Designing a minibinder against a bacterial thioredoxin

How do you grip a surface that is both greasy and charged? This site on the bacterial thiol reductase thioredoxin sets tryptophans, a cysteine and aliphatic side chains among arginines and a lysine. A binder has to cover nonpolar surface while compensating any polar group that it takes away from water.

Here is the target: MTPPTPLPPYSPETLGRAEADALPGPTVLEFGANWCSICQGATPAIAEALAGKALRHLRIEDGRGRPLGRAYGVKLWPTLVMLQDGREVARVVRPQGPQDVTTALATLTG

And here is our starting minibinder, 87 residues long: QEVEEREDKRYVIIKVPEDFYQGPGAYLYVNKETGKLEVRNKDENGRELEMSVSLKHLGMMFDDEEEFRKVKRAAERALRRYGLLNQ

Every structure and binding outcome that follows is computed by structure prediction rather than measured. Each trial mutates the best design so far, which I call the parent. Residues belong to the binder unless I assign them to the target.

1. L49→D seems not to matter for predicted binding. On strand 5, the leucine rests against target I38 and R94. Aspartate gives up the isoleucine and forms a salt bridge with the arginine, while Q22 loses its hold on target W77. Gain and loss may simply cancel, and we keep the starting design.

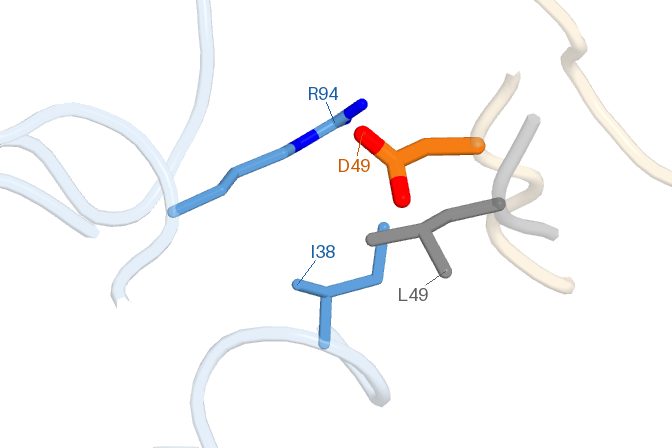
L49→D beside target I38 and R94, with the old side chain gray, the new one orange and target residues blue. Throughout, dashed lines are the polar contacts of just the one model drawn; some don't hold up in repeat predictions, and the text doesn't count them.

2. Following V53→L, M61→P and D63→Y, the binder is expected to bind far less tightly. In the parent, loop residue V53 touches target W35, M61 in helix 1 lies against target W35 and W77, and D63 grazes target R64. The variant cannot be placed reliably and is dropped. Proline could disrupt the helix, but we cannot separate the three mutations.

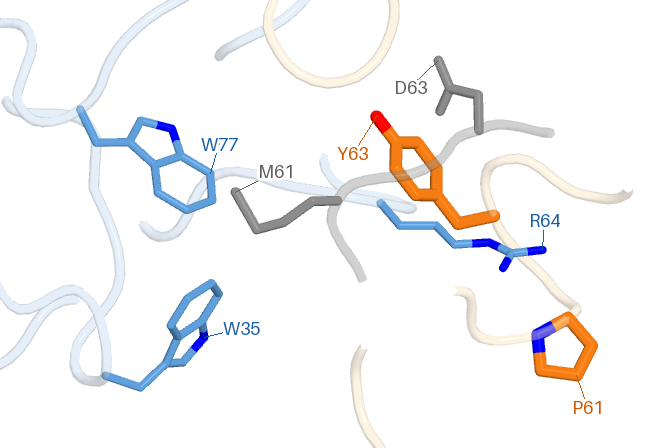
D63→Y and M61→P, with the variant laid onto the parent's pose, near target W35, R64 and W77.

3. L49→D, S52→N and M60→E leave us a stronger predicted binder. D49 again pairs with target R94, while N52 on strand 5 loses the serine's backbone hydrogen bond to target S37. In helix 1, E60 keeps the backbone link to target R64 and adds a hydrogen bond to target W35. That bond is a plausible contributor, though it is not tested alone. All three mutations go into the new parent.

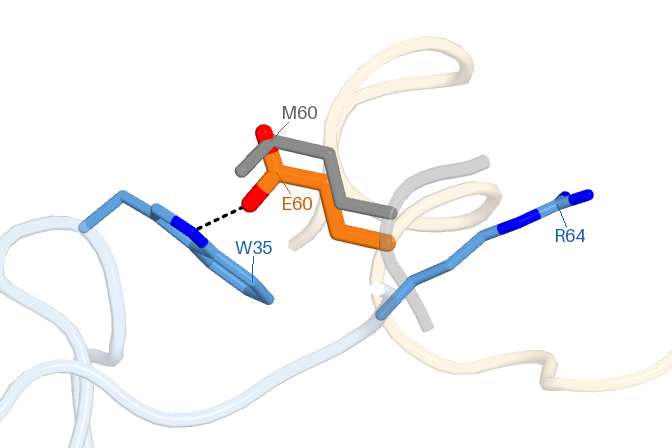
M60→E with target W35 and R64.

4. Next come N41→A, R47→E and G59→A, and modelled affinity falls sharply. Position 41, on strand 4, loses its hydrogen bond to target R94, and position 47, on strand 5, leaves target Q96. Position 59 still only brushes target R64, but Q22 loses its backbone bond to target K75. The losses may add up, and the parent stays.

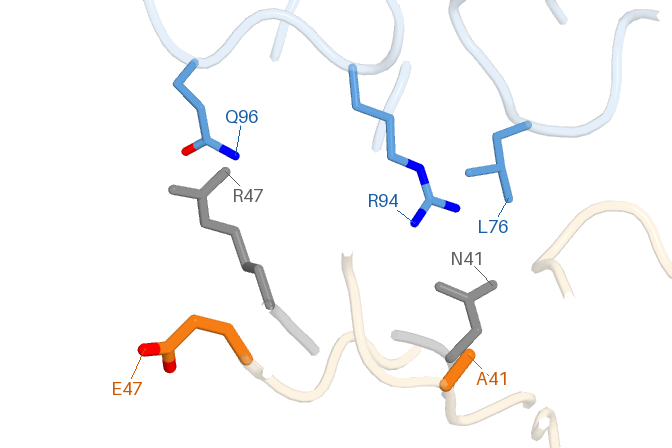
N41→A and R47→E with target L76, R94 and Q96.

5. D43→E, M51→Q and E60→D seem to hurt predicted binding. Position 43 remains peripheral, and D60 keeps the glutamate's hydrogen bonds. On strand 5, Q51 gains a hydrogen bond to target S37 but lets go of target W35, and M61 parts from target W77. Poorer cover of the tryptophans is a likely cost. We keep none of the three.

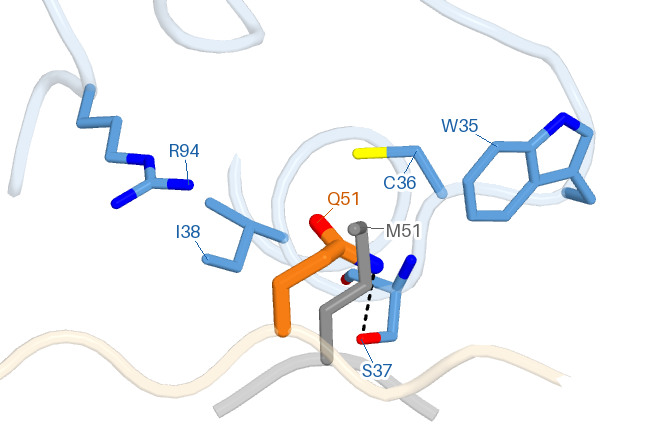
M51→Q among target W35, C36, S37, I38 and R94.

6. With Q22→I, M61→Q and D63→A, the binder is predicted to hold on much more weakly. In the parent, loop residue Q22 hydrogen-bonds to target K75 and R94, M61 covers target W35 and W77, and D63 forms a salt bridge with target R70. The variant has no dependable pose, so any of these changes could be responsible, and we discard it.

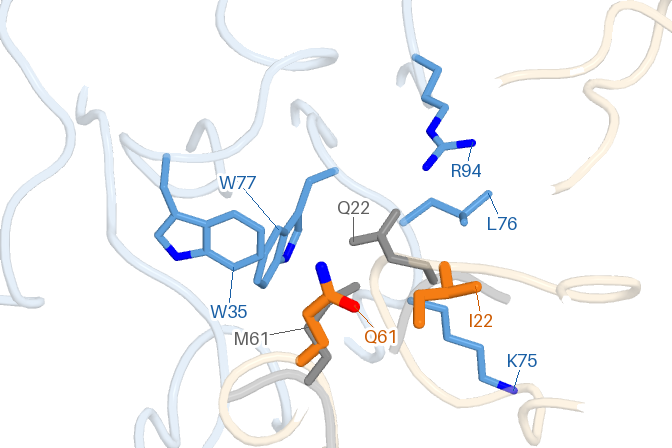
Q22→I and M61→Q with target W35, K75, L76, W77 and R94.

7. Q22→L makes for a weaker binder in the model. Glutamine bonds to the backbone of target K75 and to target R94, whereas leucine finds no lasting contact. The side chains are similar in size, which suggests that the amide is what anchors this loop. Glutamine stays.

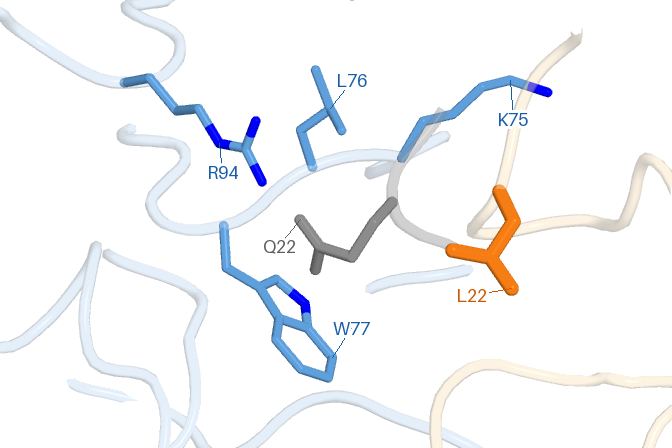
Q22→L beside target K75, L76, W77 and R94.

8. For M51→R, computed affinity is far worse. Methionine nestles against target W35, C36 and I38, and with arginine the complex no longer settles into a credible arrangement. Presumably this nonpolar patch cannot repay the cost of burying a charge, especially on a site that is already positive. We retain methionine.

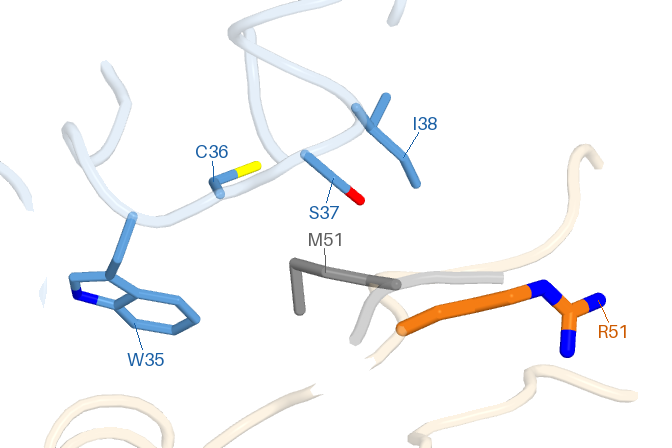
M51→R with target W35, C36, S37 and I38.

9. E65→Q appears to make little difference to predicted binding. This helix 2 residue still leans on target R64 but loses the salt bridge. Hydrogen bonds from Y21 to target R70 and from Q22 to target K75 also go. The ion pair seems dispensable, perhaps because water competes for it. The parent is unchanged.

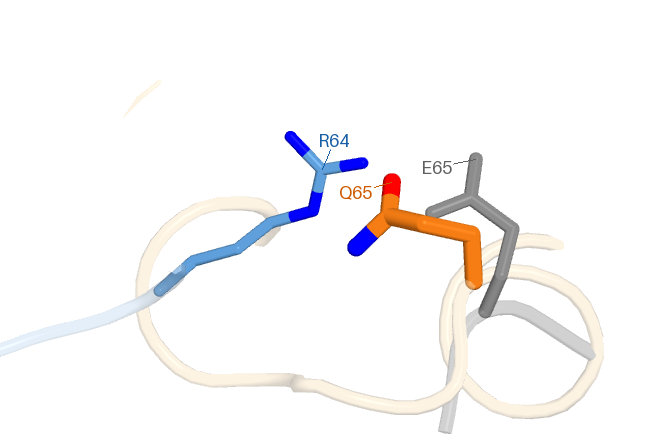
E65→Q next to target R64.

10. Following E50→V, we expect tighter binding. Either side chain only skims target S37 and I38, so direct contact does not explain it. Elsewhere, Q22 moves its hydrogen bonding from the backbone of target K75 to that of target W77, G23 picks up target K75, and E60 settles against target W35. Y21 loses its bond to target R70, and R47 leaves target Q96. Valine favors strands and may steady strand 5. This becomes the parent.

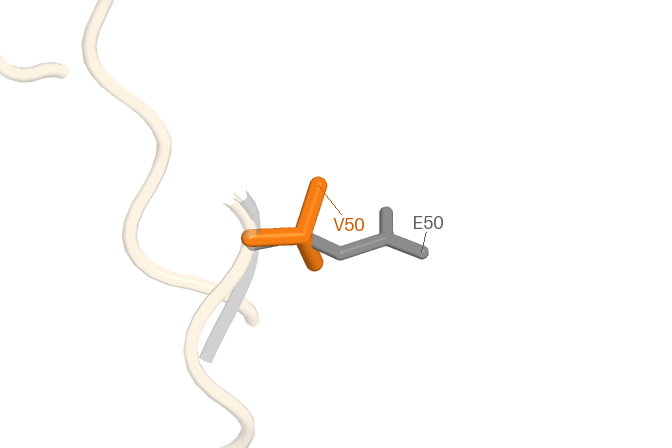
E50→V, with no target residue close enough to draw.

11. M51→F leaves the binder weaker in prediction. Of methionine's partners, target W35, C36 and I38, phenylalanine keeps only the last. Hydrogen bonds from N41 to target R94 and from N52 to target S37 disappear too. Being nonpolar is apparently not enough, since a rigid ring may not fit where a flexible chain does. Methionine remains.

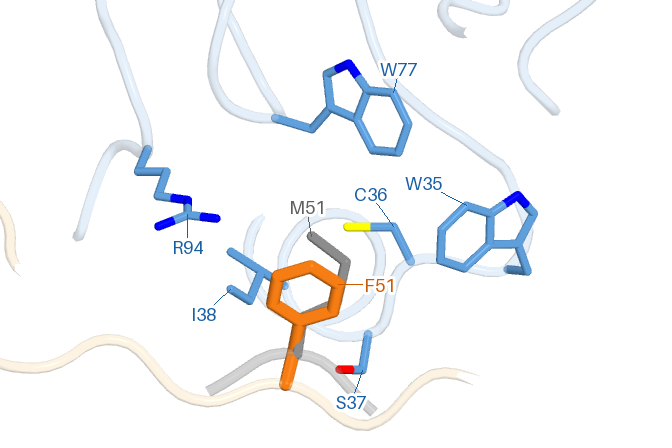
M51→F among target W35, C36, S37, I38, W77 and R94.

12. Q22→L returns on the present parent, and predicted affinity drops steeply. Here glutamine lies against target L76 and W77 and hydrogen-bonds to the tryptophan's backbone and to target R94. Leucine merely grazes target K75. M51 and E60 also stop packing against target W35, and although E60 gains a hydrogen bond there, it loses a salt bridge to target R66. Glutamine may have more to lose in this parent, and we keep it.

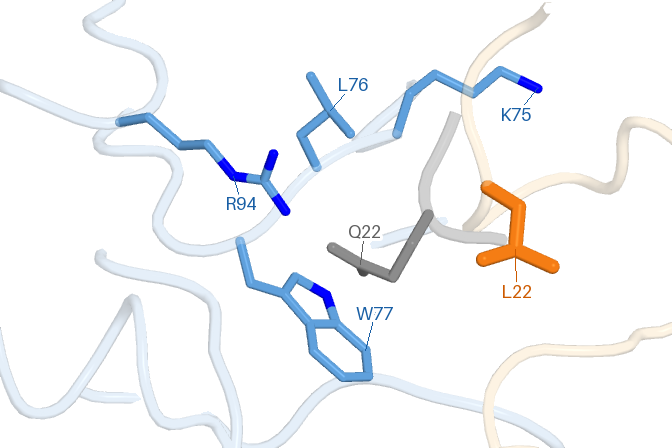
Q22→L with target K75, L76, W77 and R94.

13. S54→P seems to help predicted binding. The serine, in a loop, has no steady partner, but proline sets its ring against target W35. D19 and Y21 gain hydrogen bonds to target R70, and E60 to target W35, while G23 releases target K75 and M61 releases target W77. Proline probably both adds nonpolar contact and stiffens the loop. We carry it forward.

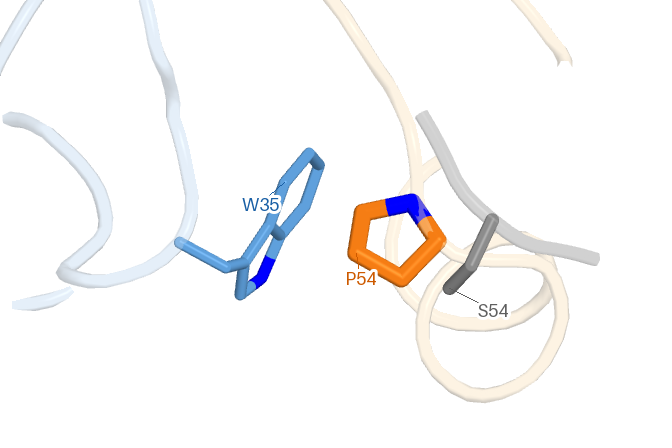
S54→P beside target W35.

14. After N41→T, E67→D and R69→Q, the binder is expected to bind less tightly. Threonine preserves the hydrogen bond to target R94, and the two helix 2 positions have no lasting target contact before or after. Yet D19 loses its bond to target R70, and Y21 its bond to target G63 and its packing against target R64. The effect looks indirect, and the parent stands.

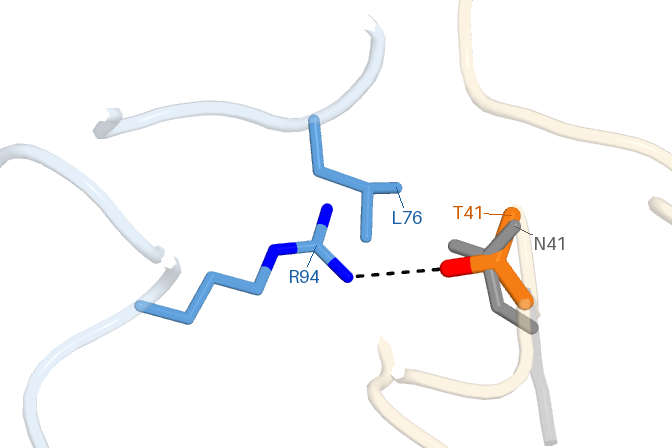
N41→T with target L76 and R94.

15. F20→V gives a weaker modelled binder. Neither side chain holds the target, but neighboring D19 loses its backbone bond to target R70, and E65 stops leaning on target R64. The larger ring may support this loop from within the binder. Phenylalanine stays.

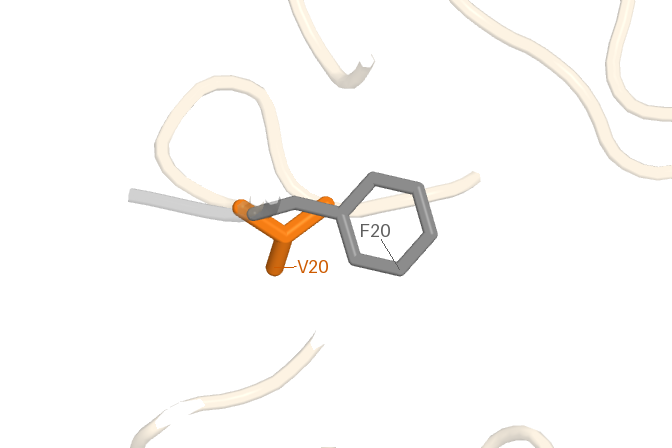
F20→V, with no target residue within drawing range.

16. Now take N41→T alone: computed affinity is about maintained. Threonine keeps the bond to target R94 and also touches target L76. G23 regains target K75, while N52 stops packing against target S37. This suggests that the loss in trial 14 involves the helix 2 mutations, alone or in combination with this one. The parent keeps its asparagine.

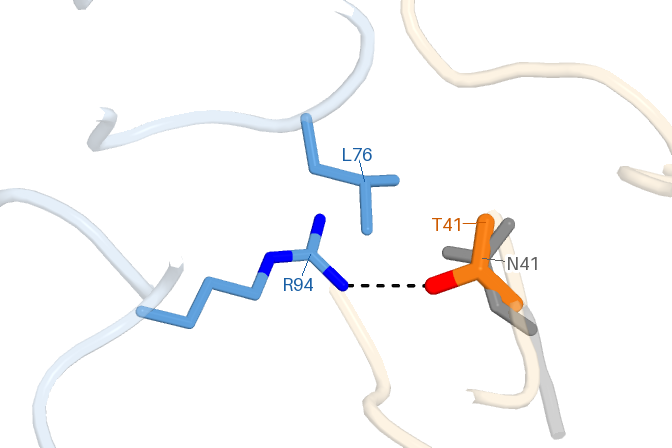
N41→T beside target L76 and R94.

17. G59→A looks neutral for predicted binding. Either residue in helix 1 just brushes target R64, and G23 gains a backbone bond to target K75. There seems to be room for a methyl group, which points toward N41→A or R47→E as the trouble in trial 4, although that parent differs. We stay with glycine.

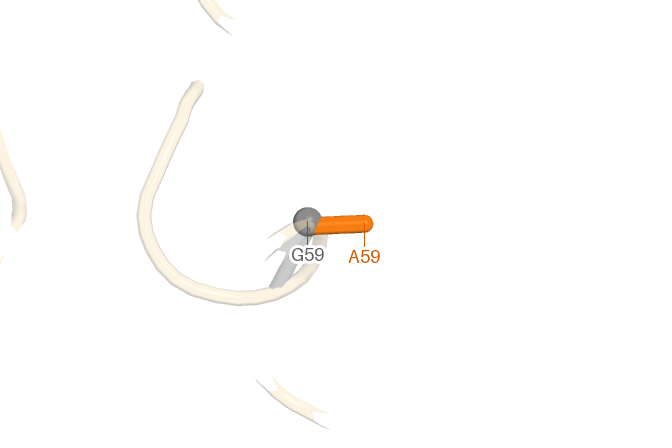
G59→A near target R64.

18. Following V16→L, the model has the binder binding less tightly. This loop position has no steady target contact either way. However, Y21 trades its bond to target G63 and its packing against target R64 for hydrogen bonds to target D62 and V74, and D19 lets go of target R70. The extra bulk may nudge the loop out of position. We keep valine.

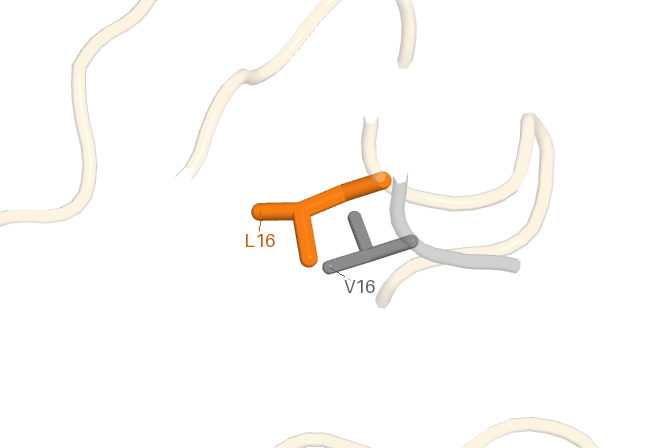
V16→L, with no target residue near enough to show.

19. Y27→N leaves an about equally good predicted binder. Neither residue on strand 3 engages the target, and the only loss is the packing of N52 against target S37. The aromatic ring seems unnecessary for the interface, and the parent is retained.

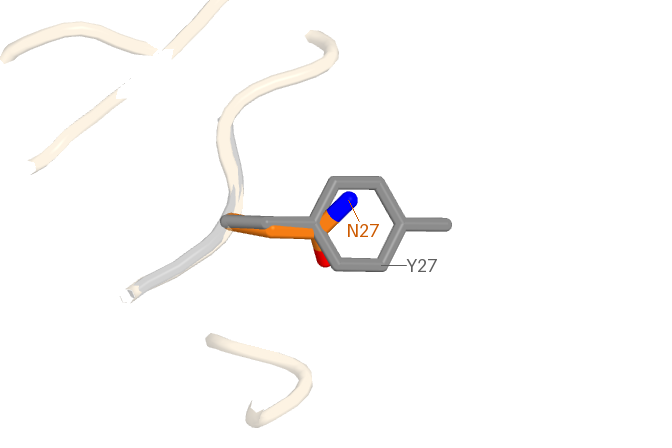
Y27→N, with no target residue close enough to appear.

The best design is therefore the one from trial 13. It carries L49→D, E50→V, S52→N, S54→P and M60→E, has a confidently modelled interface, and is predicted to bind far better than the start.

Its sequence is: QEVEEREDKRYVIIKVPEDFYQGPGAYLYVNKETGKLEVRNKDENGREDVMNVPLKHLGEMFDDEEEFRKVKRAAERALRRYGLLNQ

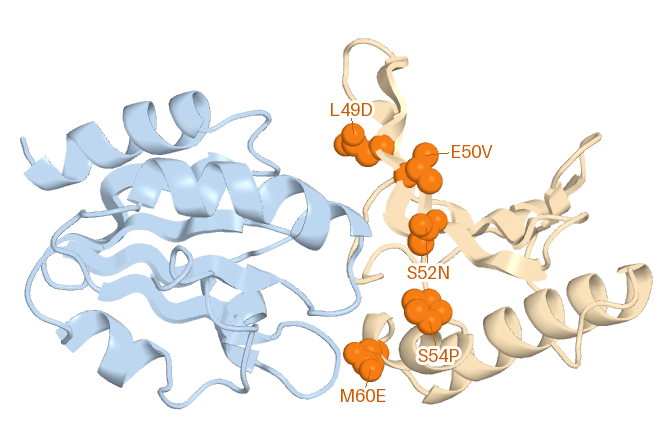
The whole final complex, with the target pale blue, the binder pale orange and side chains that differ from the start as orange spheres.

So what does this target want? The predictions favor close cover of target W35, supplied by M51, V53, P54, H57 and M61. Position 51 also meets target C36, I38 and W77, and it does best with flexible, nonpolar methionine. Nearby, proline at 54 and valine at 50 each improve predicted binding as single mutations.

Around that center, the predictions favor polar partners for the target's arginines and backbone. Q22 offers an amide to target W77 and R94, and position 41 can bond to that same arginine as either asparagine or threonine. Y21 lays its ring among target D62, G63, R64, R70 and W77, with the D19 backbone also holding target R70. The acids D49, E60, D63 and E65 pair with target R94, R66, R70 and R64 respectively, though adding the bridge at 49 or removing the one at 65 changes little alone.

Finally, the predictions argue against a positive charge or a rigid ring at 51, and against an aliphatic residue at 22. They suggest caution in replacing M61 or stripping the polar group from 41, though that evidence comes only from combined mutations. They also favor leaving V16 and F20 alone, because these seem to position the loop that carries Y21 and Q22 without holding the target themselves.